The target is a helix-turn-helix transcriptional regulator from a Euryarchaeota archaeon.

Target sequence (residues unprefixed): MGSTPVEPPVPIVPFKNCPIATSLGVLGRKWSLLIIRDIGWKRADRFNALLRTIPGLTPRMLALRLSELEDADMIHRVETHNSPKLVRWALTKKGEDIMPVLMRLVAFGSRWFPERIFEDERPRTLAEIYPENGGNHPWITGAPD

Starting antibody Fv (heavy chain H:, light chain L:, each numbered sequentially): VH: EVQLQQSGAELVKPGASVKLSCTASGFSVSDLYMHWVKQRPEKGLEWIGRIYPGLGLLKYDPKFQDKATITADTSSNTAYLQLSSLTSEDTAVYYCAGEKELDLAYWGQGTTLTVSS VL: DIQMTQSPASLSASVGETVTITCRASGNIFSQLAWYQQKQGKSPQLLVYNADSLEDGVPSRFSGSGSGTQYSLKINSLQPEDFGSYYCQHVFVTPYTFGGGTKLEIK

This is the structural model for those sequences.
Amino acid sequence: MGSTPVEPPVPIVPFKNCPIATSLGVLGRKWSLLIIRDIGWKRADRFNALLRTIPGLTPRMLALRLSELEDADMIHRVETHNSPKLVRWALTKKGEDIMPVLMRLVAFGSRWFPERIFEDERPRTLAEIYPENGGNHPWITGAPD
Amino acid sequence: EVQLQQSGAELVKPGASVKLSCTASGFSVSDLYMHWVKQRPEKGLEWIGRIYPGLGLLKYDPKFQDKATITADTSSNTAYLQLSSLTSEDTAVYYCAGEKELDLAYWGQGTTLTVSS
Amino acid sequence: DIQMTQSPASLSASVGETVTITCRASGNIFSQLAWYQQKQGKSPQLLVYNADSLEDGVPSRFSGSGSGTQYSLKINSLQPEDFGSYYCQHVFVTPYTFGGGTKLEIK
């Protein structure tokens, strides 16, 4: 008994434009998802902090990606402390909805590229990586309705 | 090569509205941020705002947000700047410019707007 | 919002001289700065991007420098075609404001 391929789901409402293609217009740029990851996950909220956490990212490219993400309302500038004045970024609610998508990338990478990711080079599921919080954490349980 | 051709000079009355156009050739406007810049001799260059027509993304300098409306029509490869409630302070040359990464590498020839009572 | 203070507002110089124009940002712009040249009656043209990189076709007598909040454009051995107005612009965070400009006139 072999398995059959999974049939694609059929939407009951028509798309004017593909949601995946539309999302990738913003998120598909090099560095964009990693910047969102580091703002939301690593709490890197300043320009130099983001440069330090993402290898290969240049100041020019960071400025460009931040401008695009801000225009798309994925991130926003937050008030600085009295002194010194610094530009800081945080995720918007819209940007926070990307965190579940990033968790699915963790699952994919951990299954298919374990030699690069784990010291023992063995594949893992999200449940194996996040046993206590994985079942209930909003990033694991999925995108908002 | 990218080239930007702007609409011709305008002479208008105070209180009216005007819509300036900037047509690109050599590239699609859906692939570029298109910026608008105002120039009066005493004020130099003033950044008004930009549009990314491919995703409809807009940003304005707050001082222009109640004066200017930036739009684009990808089928005609044209960006637009609409200015409302015109006053003598709106008399200026208006440039459209195309972005190369973050910098304004491609400039239209400018459109002179004169608001005269 | 980040403001750009450009100096001097005007400058007279002779062909062959070396001049320097400065821009100071009201906050760190991380070298996201451009310089433009505008000749009389013409559109601005990009000279320098990323603070110190020359746009293609710009003569090597132009150079940009700076970091943080302070930036400069240097023009070595001025030529007759270099007279006109110069503007800096930051492109770090919107609004992307310009400096007030420097009018470079023949002495």
């Amino acid at each position: 008994m072999g398995s059959t391929p999974v049939e694609p789901p059929v939407p009951i409402v028509p798309f004017k434009n593909c949601p995946i293609a539309t999302s990738l217009g913003v998120l598909g740029r090099k560095w964009s998802l990693l910047i969102i990851r580091d703002i939301g996950w690593k709490r890197a909220d300043r320009f130099n902090a983001l440069l330090r956490t993402i290898p290969g990212l240049t100041p020019r490219m960071l400025a460009l990606r931040l401008s695009e993400l801000e225009d798309a309302d994925m991130i926003h500038r937050v008030e600085t402390h009295n002194s010194p004045k610094l530009v800081r970024w945080a995720l918007t609610k819209k940007g926070e909805d990307i965190m579940p998508v990033l968790m699915r990338l963790v699952a994919f990478g951990s299954r298919w590229f374990p030699e690069r990711i784990f010291e023992d080079e063995r594949p893992r599921t999200l449940a194996e990586i996040y046993p206590e919080n994985g079942g209930n954490h909003p990033w694991i349980t999925g995108a908002p309705d | 090569e990218v080239q930007l051709q702007q609409s011709g000079a305008e002479l208008v009355k105070p209180g009216a509205s005007v819509k300036l156009s900037c047509t690109a050739s050599g590239f699609s406007v859906s692939d570029l941020y298109m910026h608008w810049v105002k120039q009066r001799p005493e004020k130099g260059l003033e950044w008004i705002g930009r549009i990314y027509p491919g995703l409809g993304l807009l940003k304005y300098d707050p001082k222009f947000q109640d004066k200017a409306t930036i739009t684009a029509d990808t089928s005609s490869n044209t960006a637009y700047l609409q200015l409302s409630s015109l006053t003598s302070e709106d008399t200026a040359v208006y440039y459209c410019a195309g972005e190369k990464e973050l910098d304004l590498a491609y400039w239209g020839q400018g459109t002179t707007l004169t608001v005269s009572s | 919002d980040i403001q750009m203070t450009q100096s001097p507002a005007s400058l007279s110089a002779s062909v062959g001289e070396t001049v320097t124009i400065t821009c100071r940002a009201s906050g760190n712009i991380f070298s996201q700065l451009a310089w433009y040249q505008q000749k009389q009656g013409k559109s601005p043209q990009l000279l320098v991007y990323n603070a110190d990189s020359l746009e293609d076709g710009v003569p090597s007598r132009f150079s940009g420098s700076g970091s943080g909040t302070q930036y400069s454009l240097k023009i070595n051995s001025l030529q007759p075609e270099d007279f006109g107005s110069y503007y800096c612009q930051h492109v770090f965070v919107t609004p992307y404001t310009f400096g007030g400009g420097t009018k470079l006139e023949i002495k």

Every structure and effect on binding here comes from computation, not experiment.

Problem: My budget covers only predicted improvements. Does mutating L:phenylalanine 30 to leucine and L:threonine 94 to arginine qualify?

Solution: It doesn't; predicted binding is about flat, so the starting antibody remains the working design. L:Leu30 keeps Phe47 but loses Asn48. L:Arg94 gains salt bridges to Glu70 and Asp71 and keeps the backbone hydrogen bond to Arg77, but trades the other bond for a nearby like charge. Gains and losses may cancel.

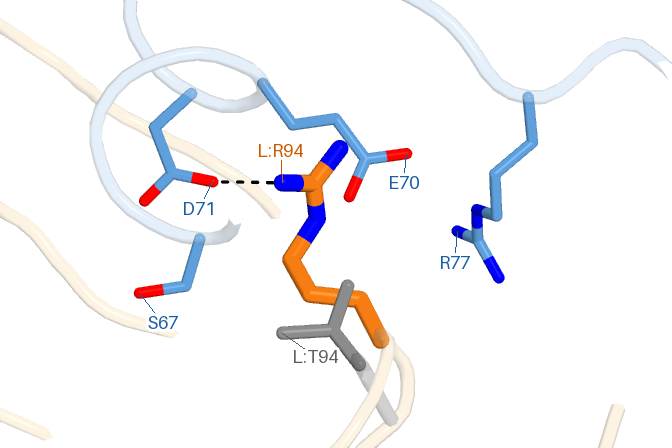
L:Threonine 94 to arginine near Glu70, Asp71 and Arg77, with the old side chain gray, the new orange and target residues blue. Only one of the repeated predictions is pictured each time, with dashes for its possible hydrogen bonds; some don't hold up in repeat predictions, and the text doesn't count them.

Problem: Should I prioritize H:leucine 55 to lysine with H:leucine 57 to tyrosine?

Solution: No; predicted binding falls sharply. These CDR-H2 leucines lie against Gly25 and against Asp71 and Ala72, respectively. Added charge or bulk may fit poorly there, but the design yields no reliable pose to check.

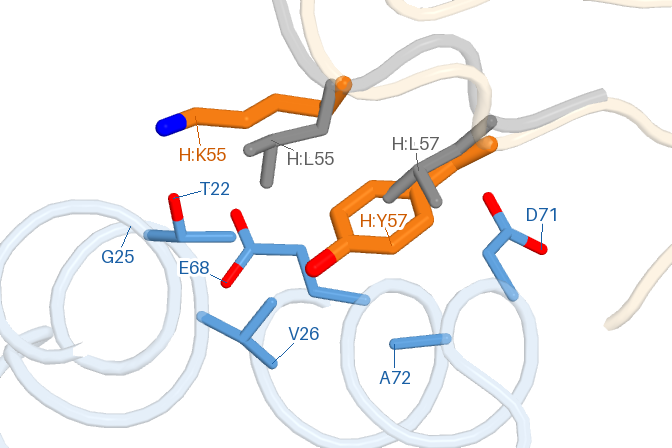
H:Leucine 55 to lysine and H:leucine 57 to tyrosine, overlaid on the earlier pose near Gly25, Asp71 and Ala72.

Problem: Does the antibody attach better after mutating H:tyrosine 33 to phenylalanine, H:lysine 59 to isoleucine and H:aspartate 103 to asparagine?

Solution: No, it is predicted to attach far less well, and its placement is uncertain. The mutations remove a hydroxyl bonded to Asp71, a positive charge near Glu70 and Asp71, and a charge paired with Arg60. Any of these losses could matter.

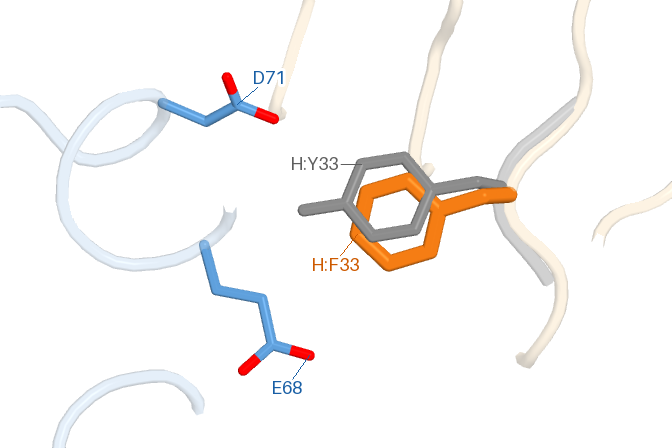
H:Tyrosine 33 to phenylalanine, overlaid on the earlier pose near Glu68 and Asp71.

Problem: Would ordering H:leucine 57 to lysine with L:phenylalanine 92 to tryptophan give me a better binder?

Solution: No, a much worse one is predicted, with no dependable pose. L:Phe92, in CDR-L3, nestles against Phe47, Val87 and Trp89, where tryptophan may be too large. Losing leucine's packing against Asp71 and Ala72 could equally be responsible.

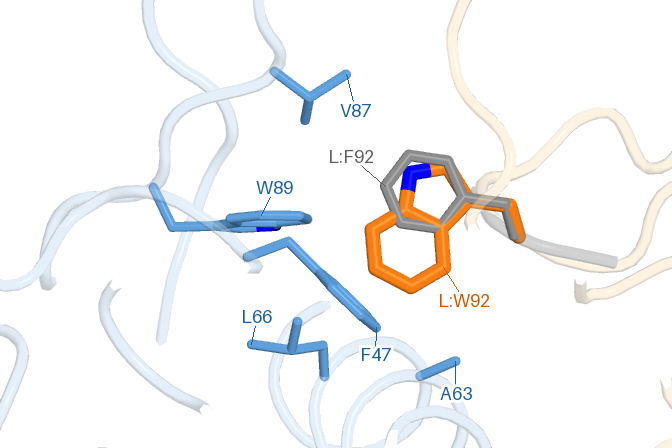
L:Phenylalanine 92 to tryptophan, overlaid on the earlier pose near Phe47, Val87 and Trp89.

Problem: Do H:arginine 50 to asparagine, L:valine 93 to phenylalanine and L:threonine 94 to glutamate together earn a place in my budget?

Solution: They don't; predicted binding drops steeply and no pose is convincing. Asparagine cannot keep H:Arg50's salt bridge to Asp71. The light-chain mutations replace two small residues touching Arg77, adding bulk and a negative charge that Glu70 and Asp71 might repel.

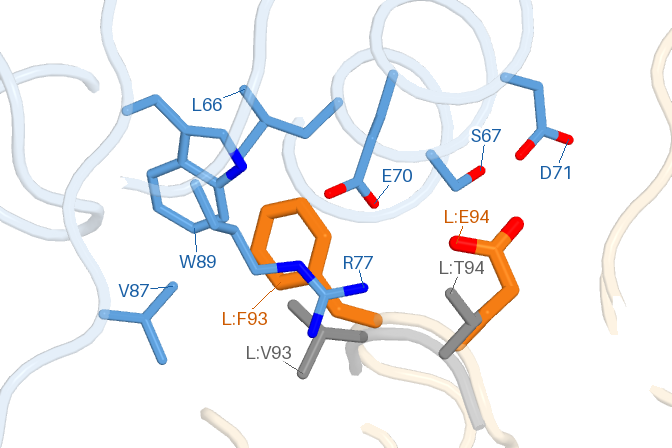
L:Valine 93 to phenylalanine and L:threonine 94 to glutamate, overlaid on the earlier pose near Glu70, Asp71 and Arg77.

Problem: Should H:tyrosine 33 to leucine, H:leucine 55 to glycine and L:threonine 94 to phenylalanine be a priority?

Solution: No; computed binding is far weaker and the pose unresolved. The side chains that hydrogen-bond to Asp71 and Arg77 become nonpolar, and the one covering Gly25 disappears. Their effects cannot be separated.

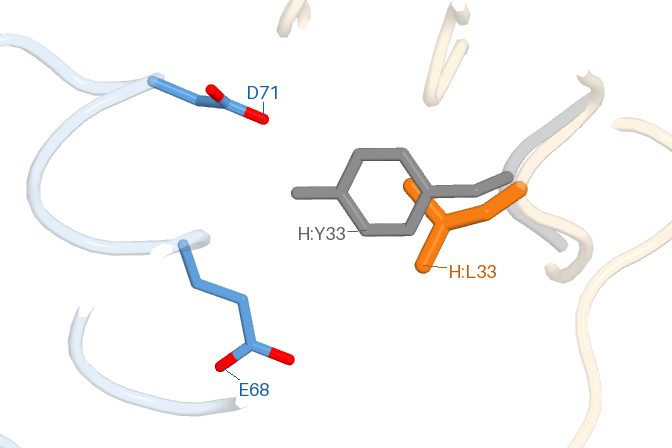
H:Tyrosine 33 to leucine, overlaid on the earlier pose near Glu68 and Asp71.

Problem: Could you say whether attachment improves after H:tyrosine 52 to lysine, H:lysine 100 to arginine and L:phenylalanine 30 to tyrosine?

Solution: Yes, it is predicted to attach better, and this becomes the working design. The contacts do not explain why. L:Tyr30 preserves ring packing against Phe47 and Asn48, H:100 makes no lasting contact either way, and H:Lys52 puts a like charge near Arg29, which tyrosine only brushed.

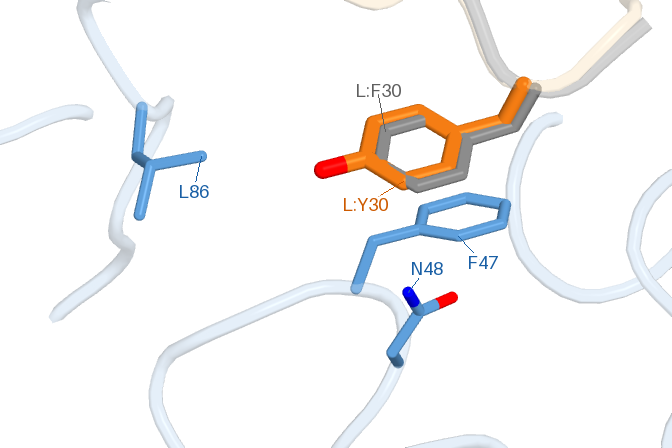
L:Phenylalanine 30 to tyrosine beside Phe47 and Asn48.

Problem: Would H:lysine 52 to arginine with H:aspartate 103 to serine give me a better binder than I have now?

Solution: No, a worse one is predicted. H:Arg52 remains near Arg29, while serine gives up the CDR-H3 aspartate's salt bridge to Arg60. H:Glu101 picks up a bridge to Arg60, but H:Leu102 and L:Gln32 lose their hold on it. Disruption around Arg60 is the likelier cause.

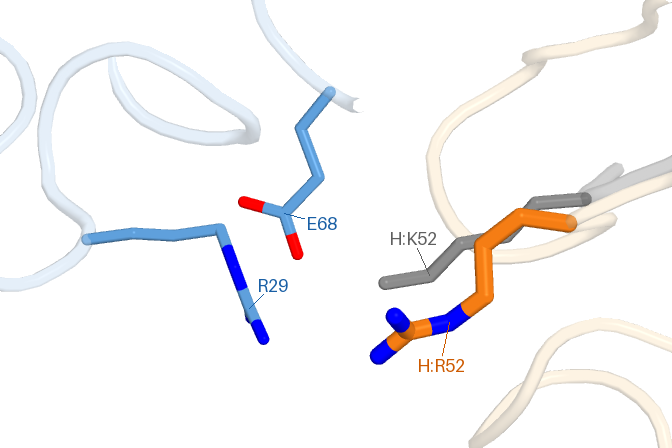
H:Lysine 52 to arginine near Arg29 and Glu68.

Problem: On my budget, does H:tyrosine 33 to histidine with L:threonine 94 to tyrosine qualify?

Solution: It doesn't; predicted binding falls a long way, leaving no trustworthy pose. The shorter histidine may not reach Asp71 as H:Tyr33 does, and a rigid ring at L:94 may upset the hydrogen bonds to Arg77.

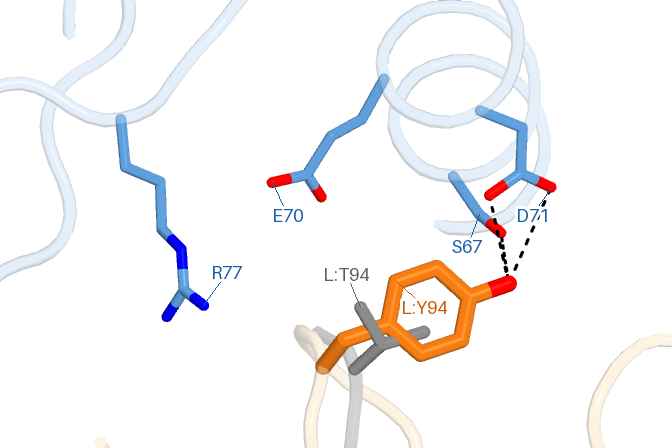
L:Threonine 94 to tyrosine near Glu70, Asp71 and Arg77.

Problem: Should I prioritize H:lysine 52 to glutamate, H:leucine 102 to tyrosine and L:tyrosine 30 to methionine?

Solution: No; predicted binding is far poorer, with no settled placement. Glutamate might attract Arg29 but repel Glu68. Tyrosine may crowd H:Leu102's seat against Arg60, Ala63 and Leu64, and methionine removes the ring lying on Phe47 and Asn48.

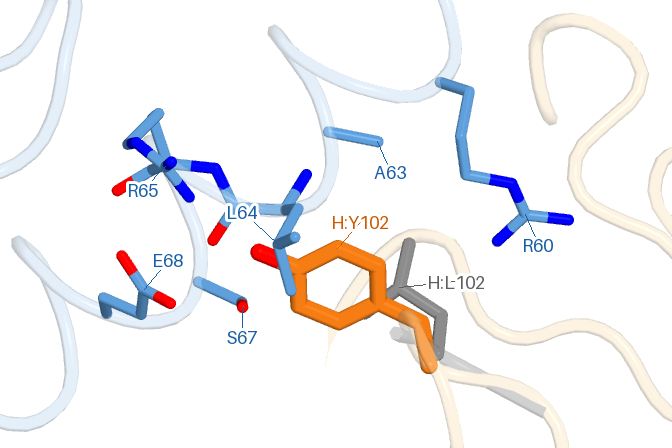
H:Leucine 102 to tyrosine, overlaid on the earlier pose near Arg60, Ala63 and Leu64.

Problem: Does the antibody hold on better after H:leucine 57 to glutamine, H:glutamate 99 to leucine and L:tyrosine 49 to arginine?

Solution: No, the modelled hold is much weaker and the pose unreliable. Glutamine makes the contact with Asp71 and Ala72 polar, H:Glu99 only grazes Leu64, and arginine at framework position L:49 could repel Arg60. Every replacement of H:Leu57 so far fares badly, though none is tested alone.

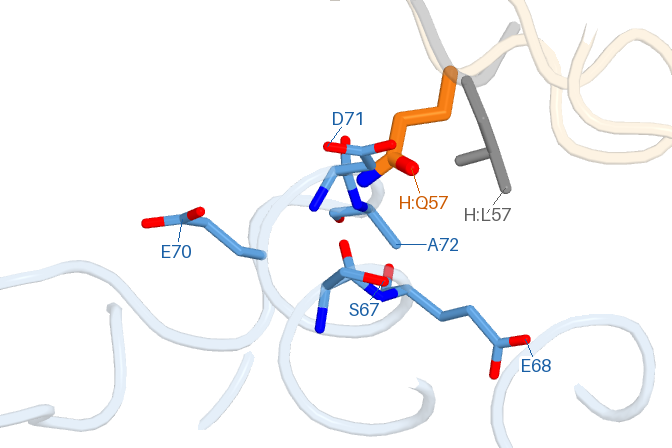
H:Leucine 57 to glutamine, overlaid on the earlier pose near Asp71 and Ala72.

Problem: Would ordering L:tyrosine 49 to phenylalanine with L:tyrosine 96 to tryptophan improve my binder?

Solution: No, it is predicted to be worse. L:49 still just skims Arg60, L:96 loses its faint contact with Ser67, and L:Tyr30 slips off Asn48. These small shifts only partly explain the decline.

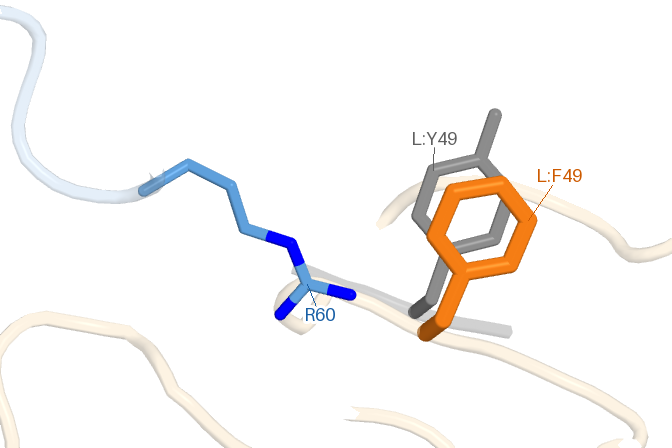
L:Tyrosine 49 to phenylalanine beside Arg60.

Problem: Is the combination of H:leucine 102 to valine, L:valine 91 to isoleucine and L:phenylalanine 92 to tyrosine worth my budget?

Solution: It isn't; computed binding plunges and no clear pose emerges. Valine may fall short of Arg60, Ala63 and Leu64, isoleucine adds bulk near Arg60, and tyrosine brings a hydroxyl to the hydrophobic patch of Phe47, Val87 and Trp89. Even conservative mutations can be costly together.

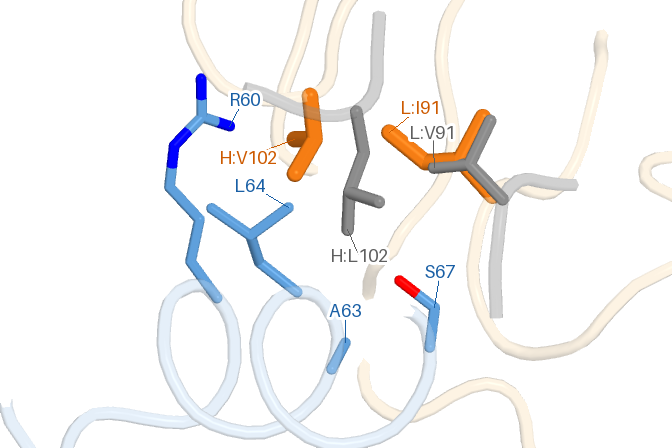
H:Leucine 102 to valine and L:valine 91 to isoleucine near Arg60, Ala63 and Leu64.

Problem: Should I prioritize H:leucine 32 to proline with L:glutamine 32 to leucine?

Solution: Yes; predicted binding rises, and both mutations join the working design. L:Leu32 loses glutamine's hydrogen bond to Arg60 but still packs against Arg60 and Ala63. L:Asn50 now hydrogen-bonds to Arg60, H:Glu101 forms a salt bridge with it, and H:Lys52 pairs with Glu68. H:32 makes no persistent contact before or after, though proline might stiffen CDR-H1. Neither mutation can be credited alone.

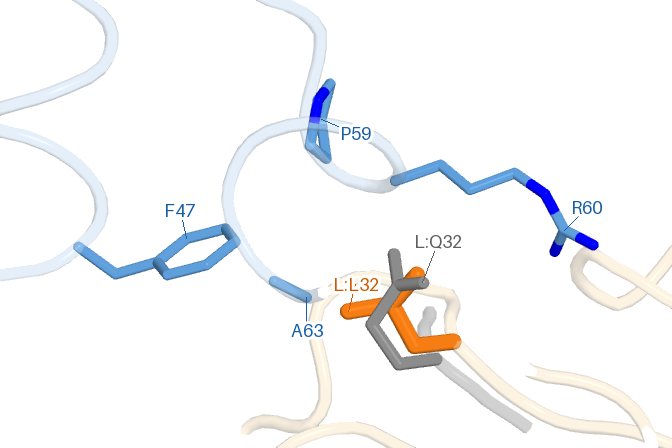
L:Glutamine 32 to leucine near Arg60 and Ala63.

The best design overall carries H:Pro32, H:Lys52, H:Arg100, L:Tyr30 and L:Leu32. It is predicted to bind far better than the start, with moderate confidence in its interface.

Final sequence: VH: EVQLQQSGAELVKPGASVKLSCTASGFSVSDPYMHWVKQRPEKGLEWIGRIKPGLGLLKYDPKFQDKATITADTSSNTAYLQLSSLTSEDTAVYYCAGERELDLAYWGQGTTLTVSS VL: DIQMTQSPASLSASVGETVTITCRASGNIYSLLAWYQQKQGKSPQLLVYNADSLEDGVPSRFSGSGSGTQYSLKINSLQPEDFGSYYCQHVFVTPYTFGGGTKLEIK

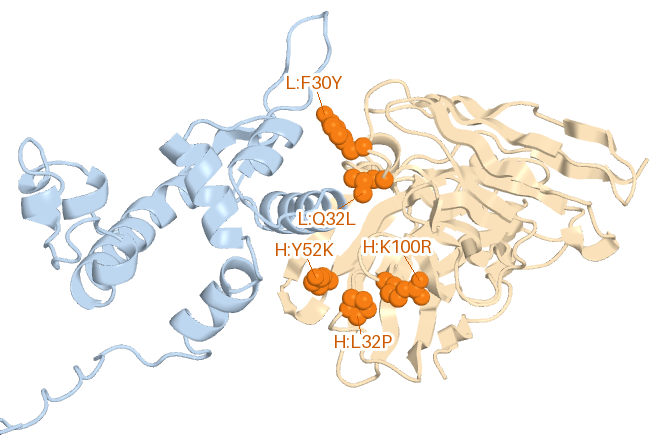
The final complex, with the target pale blue, the antibody pale orange and side chains differing from the start as orange spheres.

The predictions favor surrounding two charged helix residues on the target. Asp71 takes a hydrogen bond from H:Tyr33 and salt bridges from H:Arg50 and H:Lys59, while H:Lys52 pairs with nearby Glu68. Arg60 takes acids at H:101 and H:103 and a hydrogen bond from L:Asn50.

Around these, they favor leucines at H:55, H:57, H:102 and L:32 against the helices, an aromatic ring at L:30 on Phe47 and Asn48, and phenylalanine at L:92 against Phe47, Val87 and Trp89. L:Val93 and L:Thr94 hold Arg77, although a design with arginine at L:94 scores about as well.

Avoid removing the partners of Asp71 and Arg60, resizing H:Leu102 or L:Phe92, and making H:Leu55 or H:Leu57 polar. These cautions apply to the modelled complex and rest on combined mutations, so each position's share remains an inference.